The binder, a nanobody, covered a mostly helical surface with a mix of hydrophobic and polar side chains. That surface belongs to the target, a WY-domain RXLR effector protein from the plant pathogen Phytophthora fragariae. All structures and outcomes here were computer predictions, untested by experiment.

Target sequence: MADWHVVQQRMMPDETNADFAAALRDLGGNNMIRERVLLAQFYRSLDRTTRLLVKQRPKPATLEKAVGKATEINAD

Starting nanobody: EVQLVESGGGQVETGGSLRLSCQASGSTSRIFYIAWFRQRPGKEREFVATILWGLGYTTYGSSVKGRFTISRDNAKSTVYLQMNSLKPEDTAVYYCYAQYGLRRSWGQGTQVTVSS

Computed backbone of the complex, before any changes:
């Protein structure tokens, strides 16, 4: 819950879109393959410098952690 | 930067079908997902459908499941929304939305009007 708020804030258009937030969370689910797909797509969406920094240790295991780390690096 | 242009809106009778297009340009290789939203008169913008850019996983808002299908042209940066079994409640401005990195872009919107 608390970790996911950064995805809602940074990766979604509106705070009030609960239906969409649930939909995006379901794409990741408990499936490790889907989580790896989401991470790969997120890394591909970043500029090269940010991508390299986000993938440094400790490497994020979830989309939430990757988004949080990218946010700290760029503040954008 | 990613720029989005919607097309395909128009007027259709209840029970009819329409296909919307969203053409992306610019840094399209950096798209994470594309989604469709809609805004009915006097209502907040609501989620319709989304497609993850890589493997094309899709999901839908509850009000359109089974009637609408989102898809992507593999050769182009174009996303479609096939809308079947249209109802007057589907009357809205439909917006395309792209998430790319930590940035976002909206299209201008296209009007869909479903007459009874």
């Amino acid at each position: 819950m608390a970790d996911w708020h950064v995805v809602q804030q940074r990766m979604m258009p509106d705070e009030t879109n609960a239906d969409f937030a649930a939909a995006l969370r379901d794409l990741g689910g408990n499936n490790m393959i889907r989580e790896r797909v989401l991470l790969a797509q997120f890394y591909r969406s970043l500029d090269r410098t940010t991508r390299l920094l986000v993938k440094q240790r400790p490497k994020p295991a979830t989309l939430e952690k990757a988004v949080g780390k990218a946010t700290e690096i760029n503040a954008d | 930067e990613v720029q989005l242009v919607e097309s395909g809106g128009g007027q259709v009778e209840t029970g009819g079908s329409l296909r919307l297009s969203c053409q992306a340009s610019g840094s399209t290789s950096r798209i994470f997902y594309i989604a469709w939203f809609r805004q009915r008169p006097g209502k907040e913008r609501e989620f319709v459908a989304t497609i993850l850019w890589g493997l094309g996983y899709t999901t839908y808002g509850s009000s359109v499941k089974g009637r609408f299908t989102i898809s992507r042209d593999n050769a182009k940066s174009t996303v479609y929304l096939q809308m079947n079994s249209l109802k007057p409640e589907d009357t809205a401005v439909y917006y395309c939305y792209a998430q790319y990195g930590l940035r976002r872009s909206w299209g201008q919107g296209t009007q869909v009007t479903v007459s009874s």

Residues are numbered sequentially along each chain, not by an antibody scheme. Every mutation was made in the binder, starting from the incumbent, the best design up to that point.

## Variant 1: Gly54Arg

Gly54, in CDR2, only grazed the target's Gln41. Replacing it with arginine sharply lowered predicted affinity, and the mutation was dropped. No reliable pose emerged. Repulsion from the target's nearby Arg44 was one possible cause.

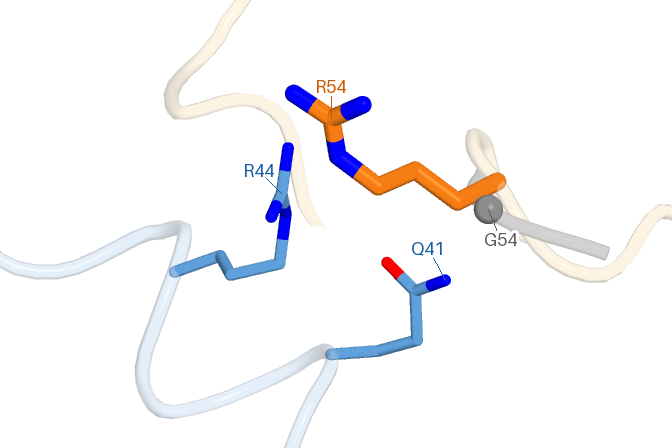
Gly54Arg beside target Gln41 and Arg44, with the old residue gray, the new one orange and the target's residues blue. In every panel, a dashed line is a polar contact in that particular model; the text follows the consensus of the predictions, so the two can differ.

## Variant 2: Gly54Leu, Thr59Val, Gln99Trp

In CDR2, Gly54 brushed the target's Gln41 and Thr59 rested on its Ala23, while Gln99 in CDR3 had no lasting contact. With all three mutations, recognition of the target was predicted to improve, and this became the incumbent.

Leu54 lay against target Gln41 and Arg44, and Val59 stayed on Ala23. Trp99 packed against target Arg10, Met11 and Phe42 and hydrogen-bonded to the Arg10 backbone. Burying more nonpolar surface probably helped, although no single mutation could be credited.

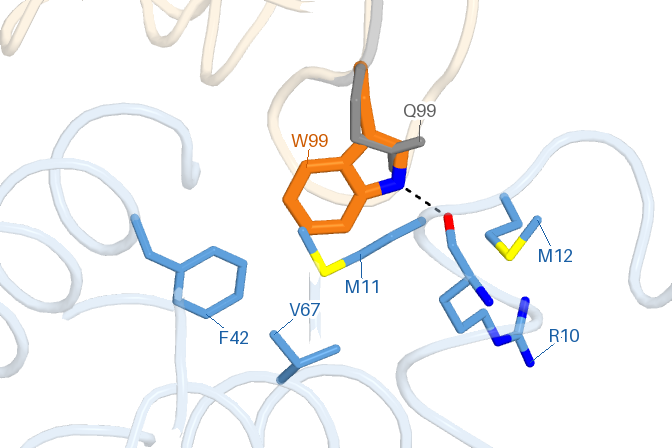
Gln99Trp with target Arg10, Met11, Met12, Phe42 and Val67.

## Variant 3: Ser29Glu, Phe32Arg, Leu54Asp

In CDR1, Ser29 skimmed the target's Arg44, and Phe32 sat among its Met11, Gln41, Phe42 and Leu63. Leu54 touched target Gln41 and Arg44. Predicted affinity after these mutations fell far below the incumbent's, and they were discarded.

The complex could not be modelled with confidence. Two hydrophobic contact residues had become charged, which may have outweighed any attraction between the new acids and target Arg44.

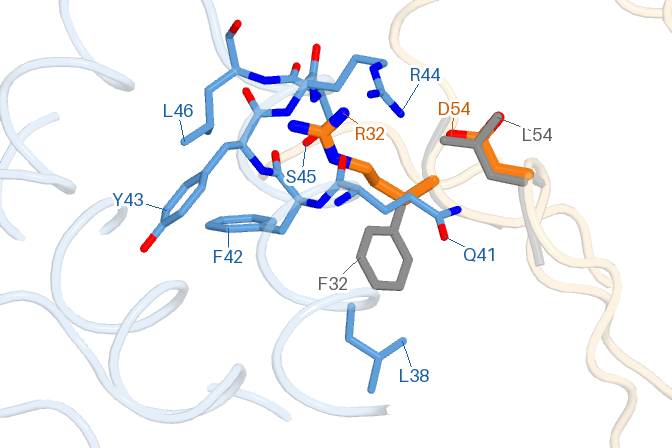
Phe32Arg and Leu54Asp laid onto the incumbent's pose, near target Leu38, Gln41, Phe42 and Arg44.

## Variant 4: Tyr100Gln

Tyr100, in CDR3, made only marginal contact with the target's Ser45. For the glutamine variant, modelled binding deteriorated, so tyrosine stayed.

Gln100 was just as marginal, but the pose shifted. The binder's Phe32 lost its contact with target Met11 and its backbone hydrogen bond to Gln41, and binder Arg30 came close to the like-charged target Arg51. The tyrosine may have supported the loop's shape.

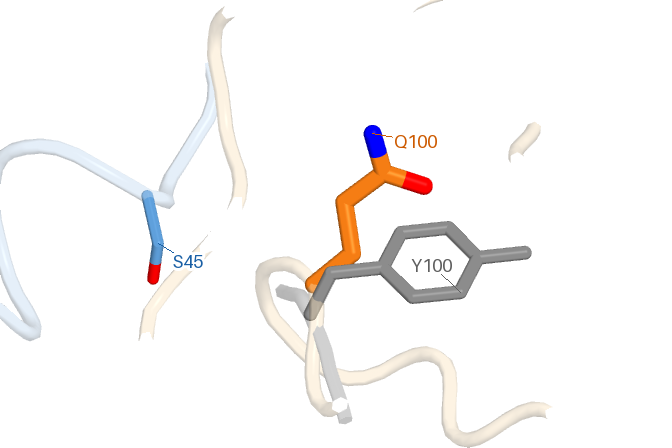
Tyr100Gln beside target Ser45.

## Variant 5: Tyr33Leu

Tyr33, in CDR1, lay against the target's Met11 and Phe20 and hydrogen-bonded to the Met11 backbone. Leucine here raised predicted affinity, giving a new incumbent.

Leu33 kept only the Phe20 contact, and the pose shifted. The binder's Phe32 and Leu52 now reached target Leu38, and its Tyr57 met target Arg34. A shorter but still substantial hydrophobic side chain apparently let the surfaces settle together better, despite the lost hydrogen bond.

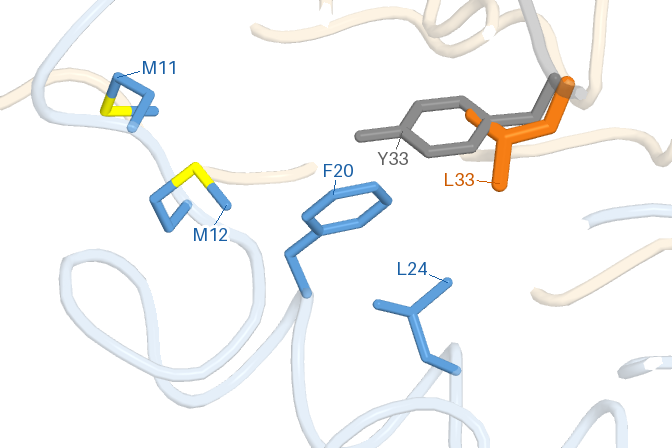
Tyr33Leu with target Met11, Met12, Phe20 and Leu24.

## Variant 6: Leu33Val, Trp99Val

Leu33 rested on the target's Phe20, and Trp99 by now lay among its Leu24, Phe42, Leu63 and Val67. With valine at both positions, recognition was expected to deteriorate severely, and the incumbent stood.

Val33 touched target Leu24 and Val99 touched Phe20, so position 99 had lost all its former partners. Valine was probably too small to fill the tryptophan's space, though the two mutations were not tested separately.

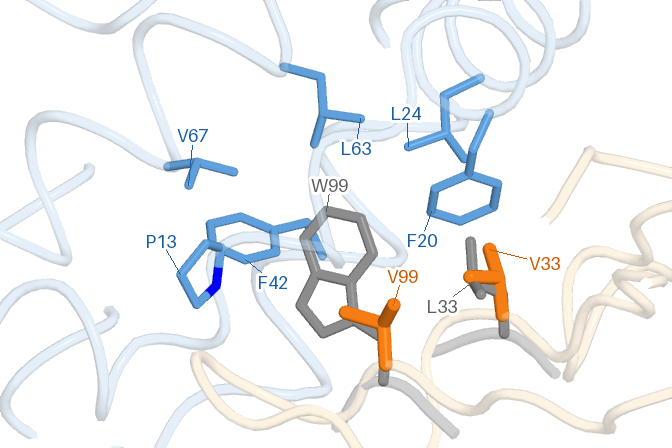
Trp99Val and Leu33Val with target Phe20, Leu24, Phe42, Leu63 and Val67.

## Variant 7: Phe32Tyr, Arg104Lys

Phe32 nestled against the target's Leu38, Gln41, Phe42 and Leu63, whereas Arg104 in CDR3 had no stable partner. Computed affinity dropped steeply relative to the incumbent, and neither mutation was kept.

Although both changes were conservative, no credible pose was found. A hydroxyl pushed into largely hydrophobic surroundings was a plausible cause, but the lysine could not be excluded.

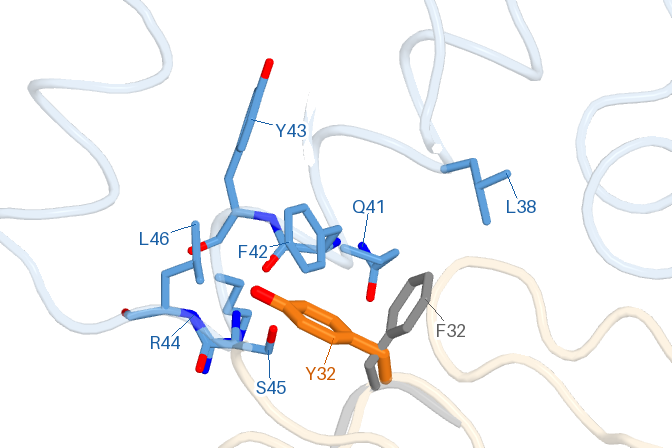
Phe32Tyr laid onto the incumbent's pose, near target Leu38, Gln41 and Phe42.

## Variant 8: Leu52Val, Leu102Arg

Leu52, in CDR2, contacted the target's Leu27 and Leu38. Leu102, in CDR3, contacted its Leu46, Ala70 and Asn74. Predicted binding was far poorer for this variant, which was set aside.

Its placement on the target was uncertain. Valine may have fallen short of the two target leucines, and arginine brought charge to a mostly nonpolar spot. Either could have been responsible.

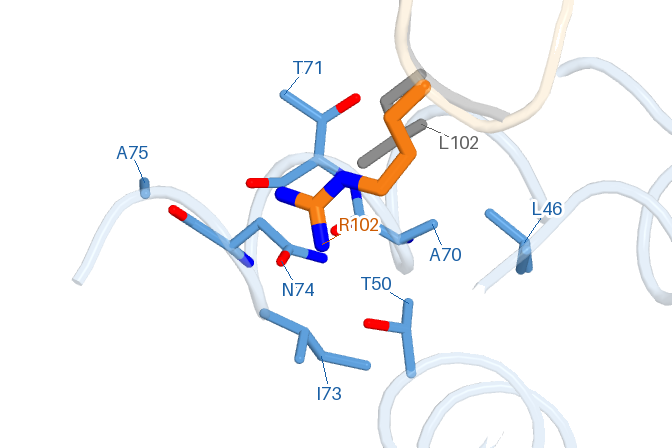
Leu102Arg laid onto the incumbent's pose, near target Leu46, Ala70 and Asn74.

## Variant 9: Arg30Asp

Arg30, in CDR1, hydrogen-bonded to the backbone of the target's Ser45. Aspartate left predicted affinity about the same, and the incumbent was retained.

Asp30 hardly reached Ser45, while the binder's Tyr97 gained a hydrogen bond to the target's Met11 backbone. Since even a charge reversal was tolerated, the arginine's bond seemed dispensable.

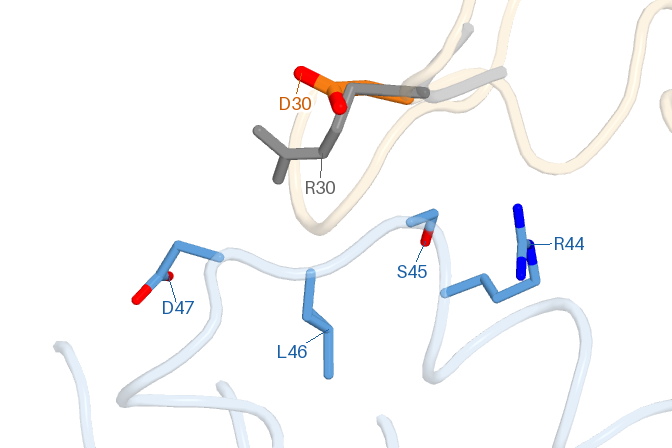
Arg30Asp beside target Arg44, Ser45, Leu46 and Asp47.

## Variant 10: Ala35Leu

Ala35, in CDR1, sat just within reach of the target's Phe20. With leucine there, recognition was predicted to worsen, so alanine remained.

Leu35 did pack against Phe20, but the pose moved, separating binder Tyr57 from target Arg34 and binder Leu102 from target Leu46. The extra bulk may have acted as a wedge.

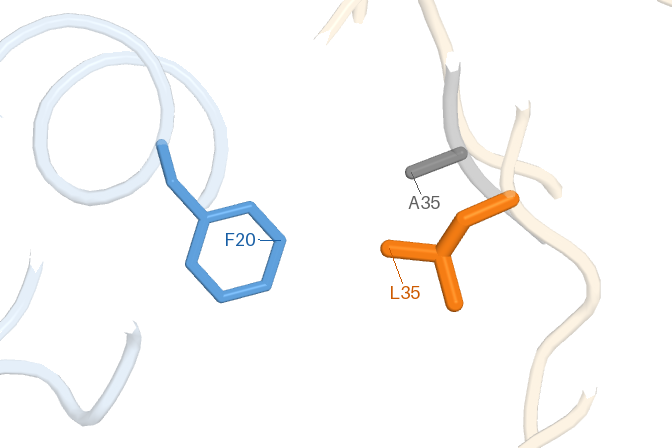
Ala35Leu beside target Phe20.

## Variant 11: Arg30Asp, Tyr57Gln

Arg30 bonded to the target's Ser45 backbone, and Tyr57 in CDR2 leaned on its Arg34. Predicted affinity increased over the incumbent's, and both mutations were carried forward.

Asp30 again made little contact. Gln57 formed a hydrogen bond to target Gln41, which also gained packing from binder Leu52 and a bond from the backbone of binder Leu55. Because Arg30Asp alone had been neutral, the gain most likely came from Gln57, whose amide can both donate and accept hydrogen bonds.

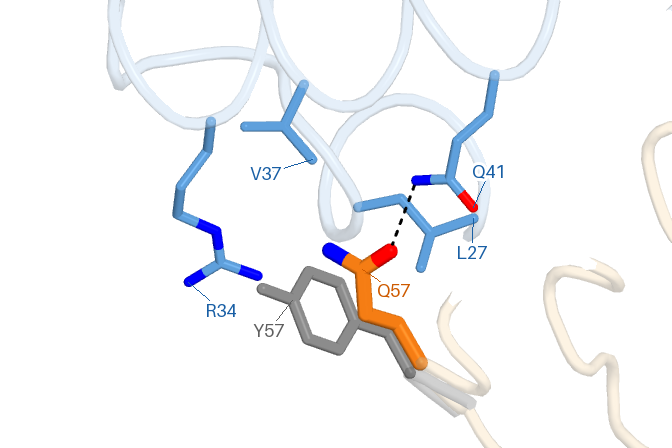
Tyr57Gln with target Leu27, Arg34, Val37 and Gln41.

## Variant 12: Phe32Lys, Leu33Val

Phe32 still touched the target's Leu38, Gln41, Phe42 and Leu63, and Leu33 its Phe20. Modelled binding deteriorated greatly for this pair, and it was rejected.

There was no dependable pose. Burying lysine among hydrophobic residues would be costly, consistent with the other polar replacements of Phe32. However, Val33 had also appeared in an earlier large loss and may have contributed.

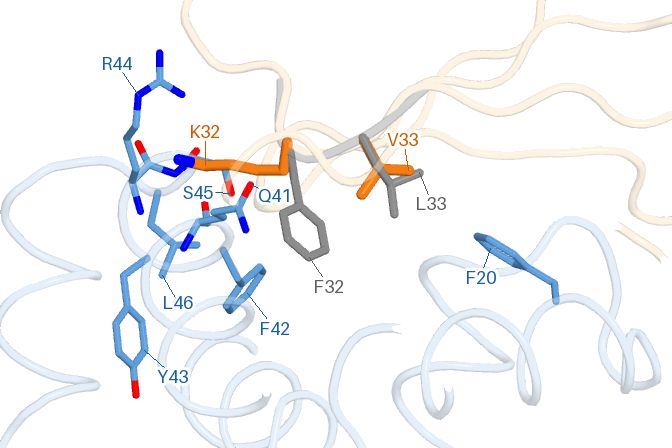
Phe32Lys and Leu33Val laid onto the incumbent's pose, near target Phe20, Gln41 and Phe42.

## Variant 13: Leu33Tyr, Leu54Gly, Gln57Tyr

Leu33 lay on the target's Phe20, Leu54 on its Gln41 and Arg44, and Gln57 bonded to Gln41. Returning all three to their starting residues cut predicted affinity drastically, so the incumbent held.

The binder had no well-defined pose even with Val59 and Trp99 present. This suggested that those two were not enough without the fit around target Phe20 and Gln41.

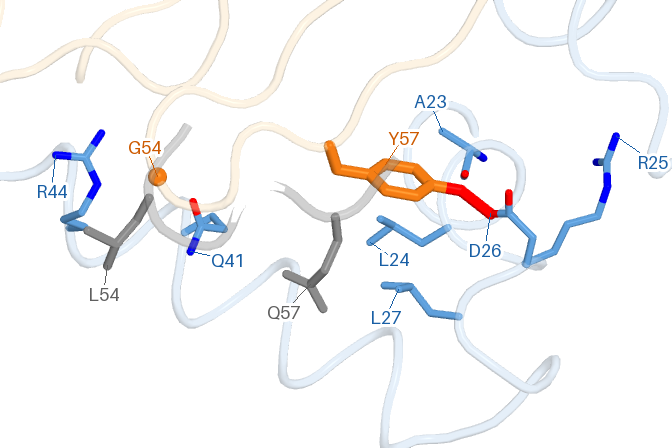
Gln57Tyr and Leu54Gly with target Ala23, Leu27, Gln41 and Arg44.

## Variant 14: Leu55His

Leu55, in CDR2, packed against the target's Gln41 and bonded to it through its own backbone. With histidine, recognition was expected to weaken, and leucine was kept.

His55 preserved the packing but not the hydrogen bond, and binder Leu54 lost touch with target Arg44. The ring may have nudged the loop out of position.

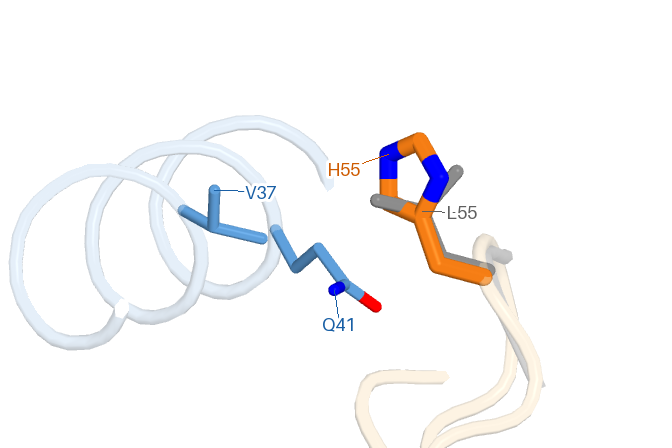
Leu55His beside target Val37 and Gln41.

## Variant 15: Gly101Leu

Gly101, in CDR3, used its backbone to hydrogen-bond with both the backbone and the side chain of the target's Ser45. Computed affinity decreased sharply with leucine, which was not adopted.

No convincing complex was obtained. Such a close backbone approach probably left no room for a side chain, or required a conformation that favors glycine.

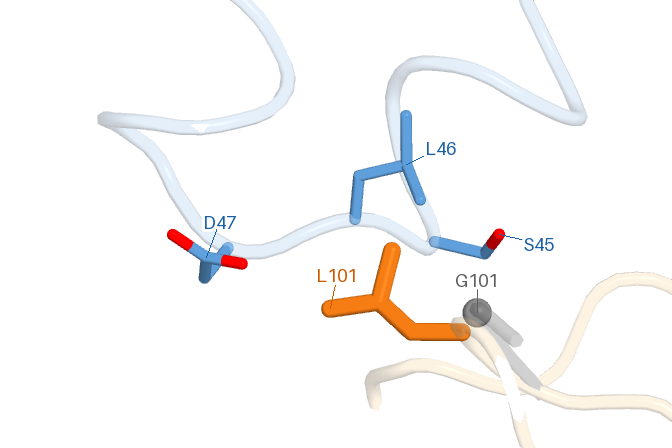
Gly101Leu laid onto the incumbent's pose, near target Ser45, Leu46 and Asp47.

## Variant 16: Leu52His

Leu52 fitted against the target's Leu27, Leu38 and Gln41. For the histidine variant, predicted binding was much worse, leaving the incumbent in place.

The pose could not be established. A flat, polar ring probably suited the two target leucines poorly. Together with the earlier Val52 variant, this suggested that both hydrophobicity and reach mattered.

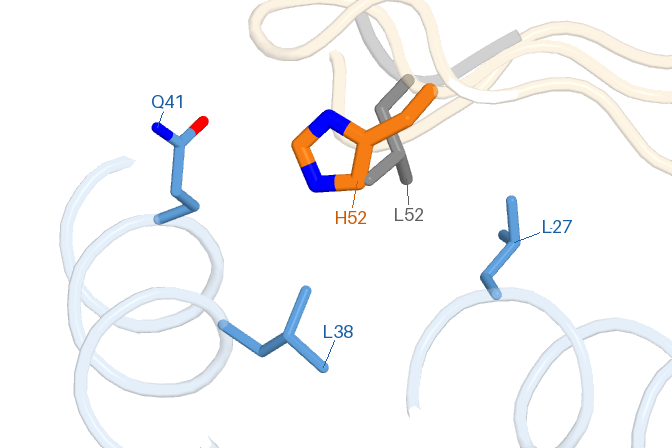
Leu52His with target Leu27, Leu38 and Gln41.

## Variant 17: Ser29Thr

The backbone of Ser29 hydrogen-bonded to the target's Arg44. Threonine kept predicted affinity essentially level, and serine stayed.

Thr29 had no persistent contact, while the backbone of binder Leu102 gained a bond to target Arg10. The lost bond was presumably minor or compensated.

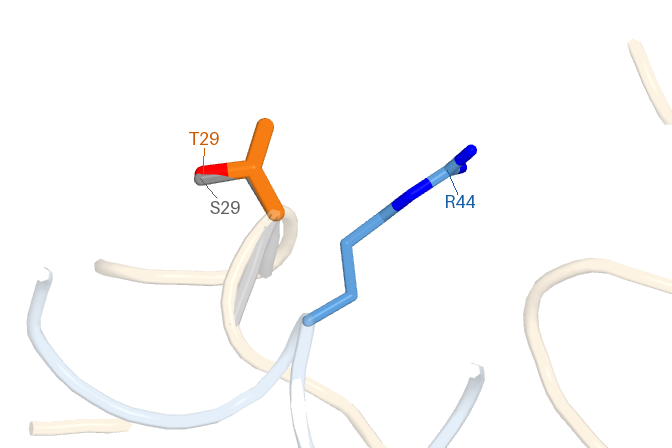
Ser29Thr beside target Arg44.

## The final design and what the target favored

Variant 11 was the best overall, carrying Arg30Asp, Tyr33Leu, Gly54Leu, Tyr57Gln, Thr59Val and Gln99Trp. Its predicted binding was far better than the starting design's, although the modelled interface was only moderately confident.

Final sequence: EVQLVESGGGQVETGGSLRLSCQASGSTSDIFLIAWFRQRPGKEREFVATILWLLGQTVYGSSVKGRFTISRDNAKSTVYLQMNSLKPEDTAVYYCYAWYGLRRSWGQGTQVTVSS

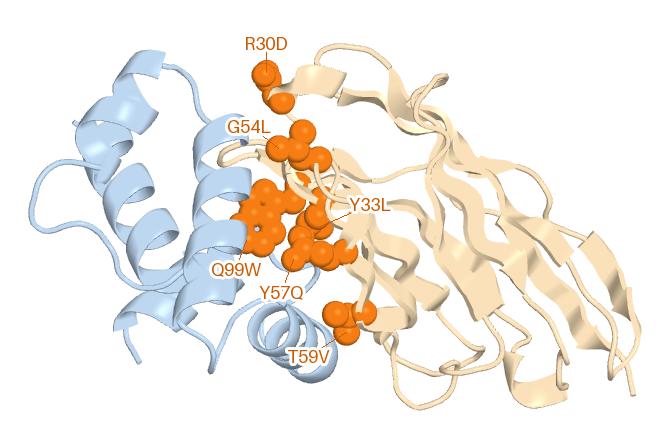
The final complex, with the target pale blue, the binder pale orange and side chains that differ from the start as orange spheres.

The predictions favored hydrophobic side chains of the right size across the center of the site. The binder's Trp99 covered target Met11, Leu24, Phe42, Leu63 and Val67, and its Phe32 covered Leu38, Phe42 and Leu63, though both were changed only in combinations. Leucine suited binder position 33, over target Phe20, and position 52, against target Leu27 and Leu38. Binder Leu102 added packing on target Ala70 and Asn74.

Two polar target residues appeared to anchor the interface. Gln41 was best served by binder Gln57 alongside Leu54 and Leu55, and Ser45 by the backbone of binder Gly101, with Tyr100 next to it. Binder positions 29 and 30 tolerated threonine and aspartate, respectively.

The predictions argued against added bulk at binder positions 35 and 101, histidine at 52 or 55, glutamine at 100 and arginine at 54. Less directly, they disfavored polar or charged groups at 32 and 102, and shrinking 33, 52 or 99 to valine.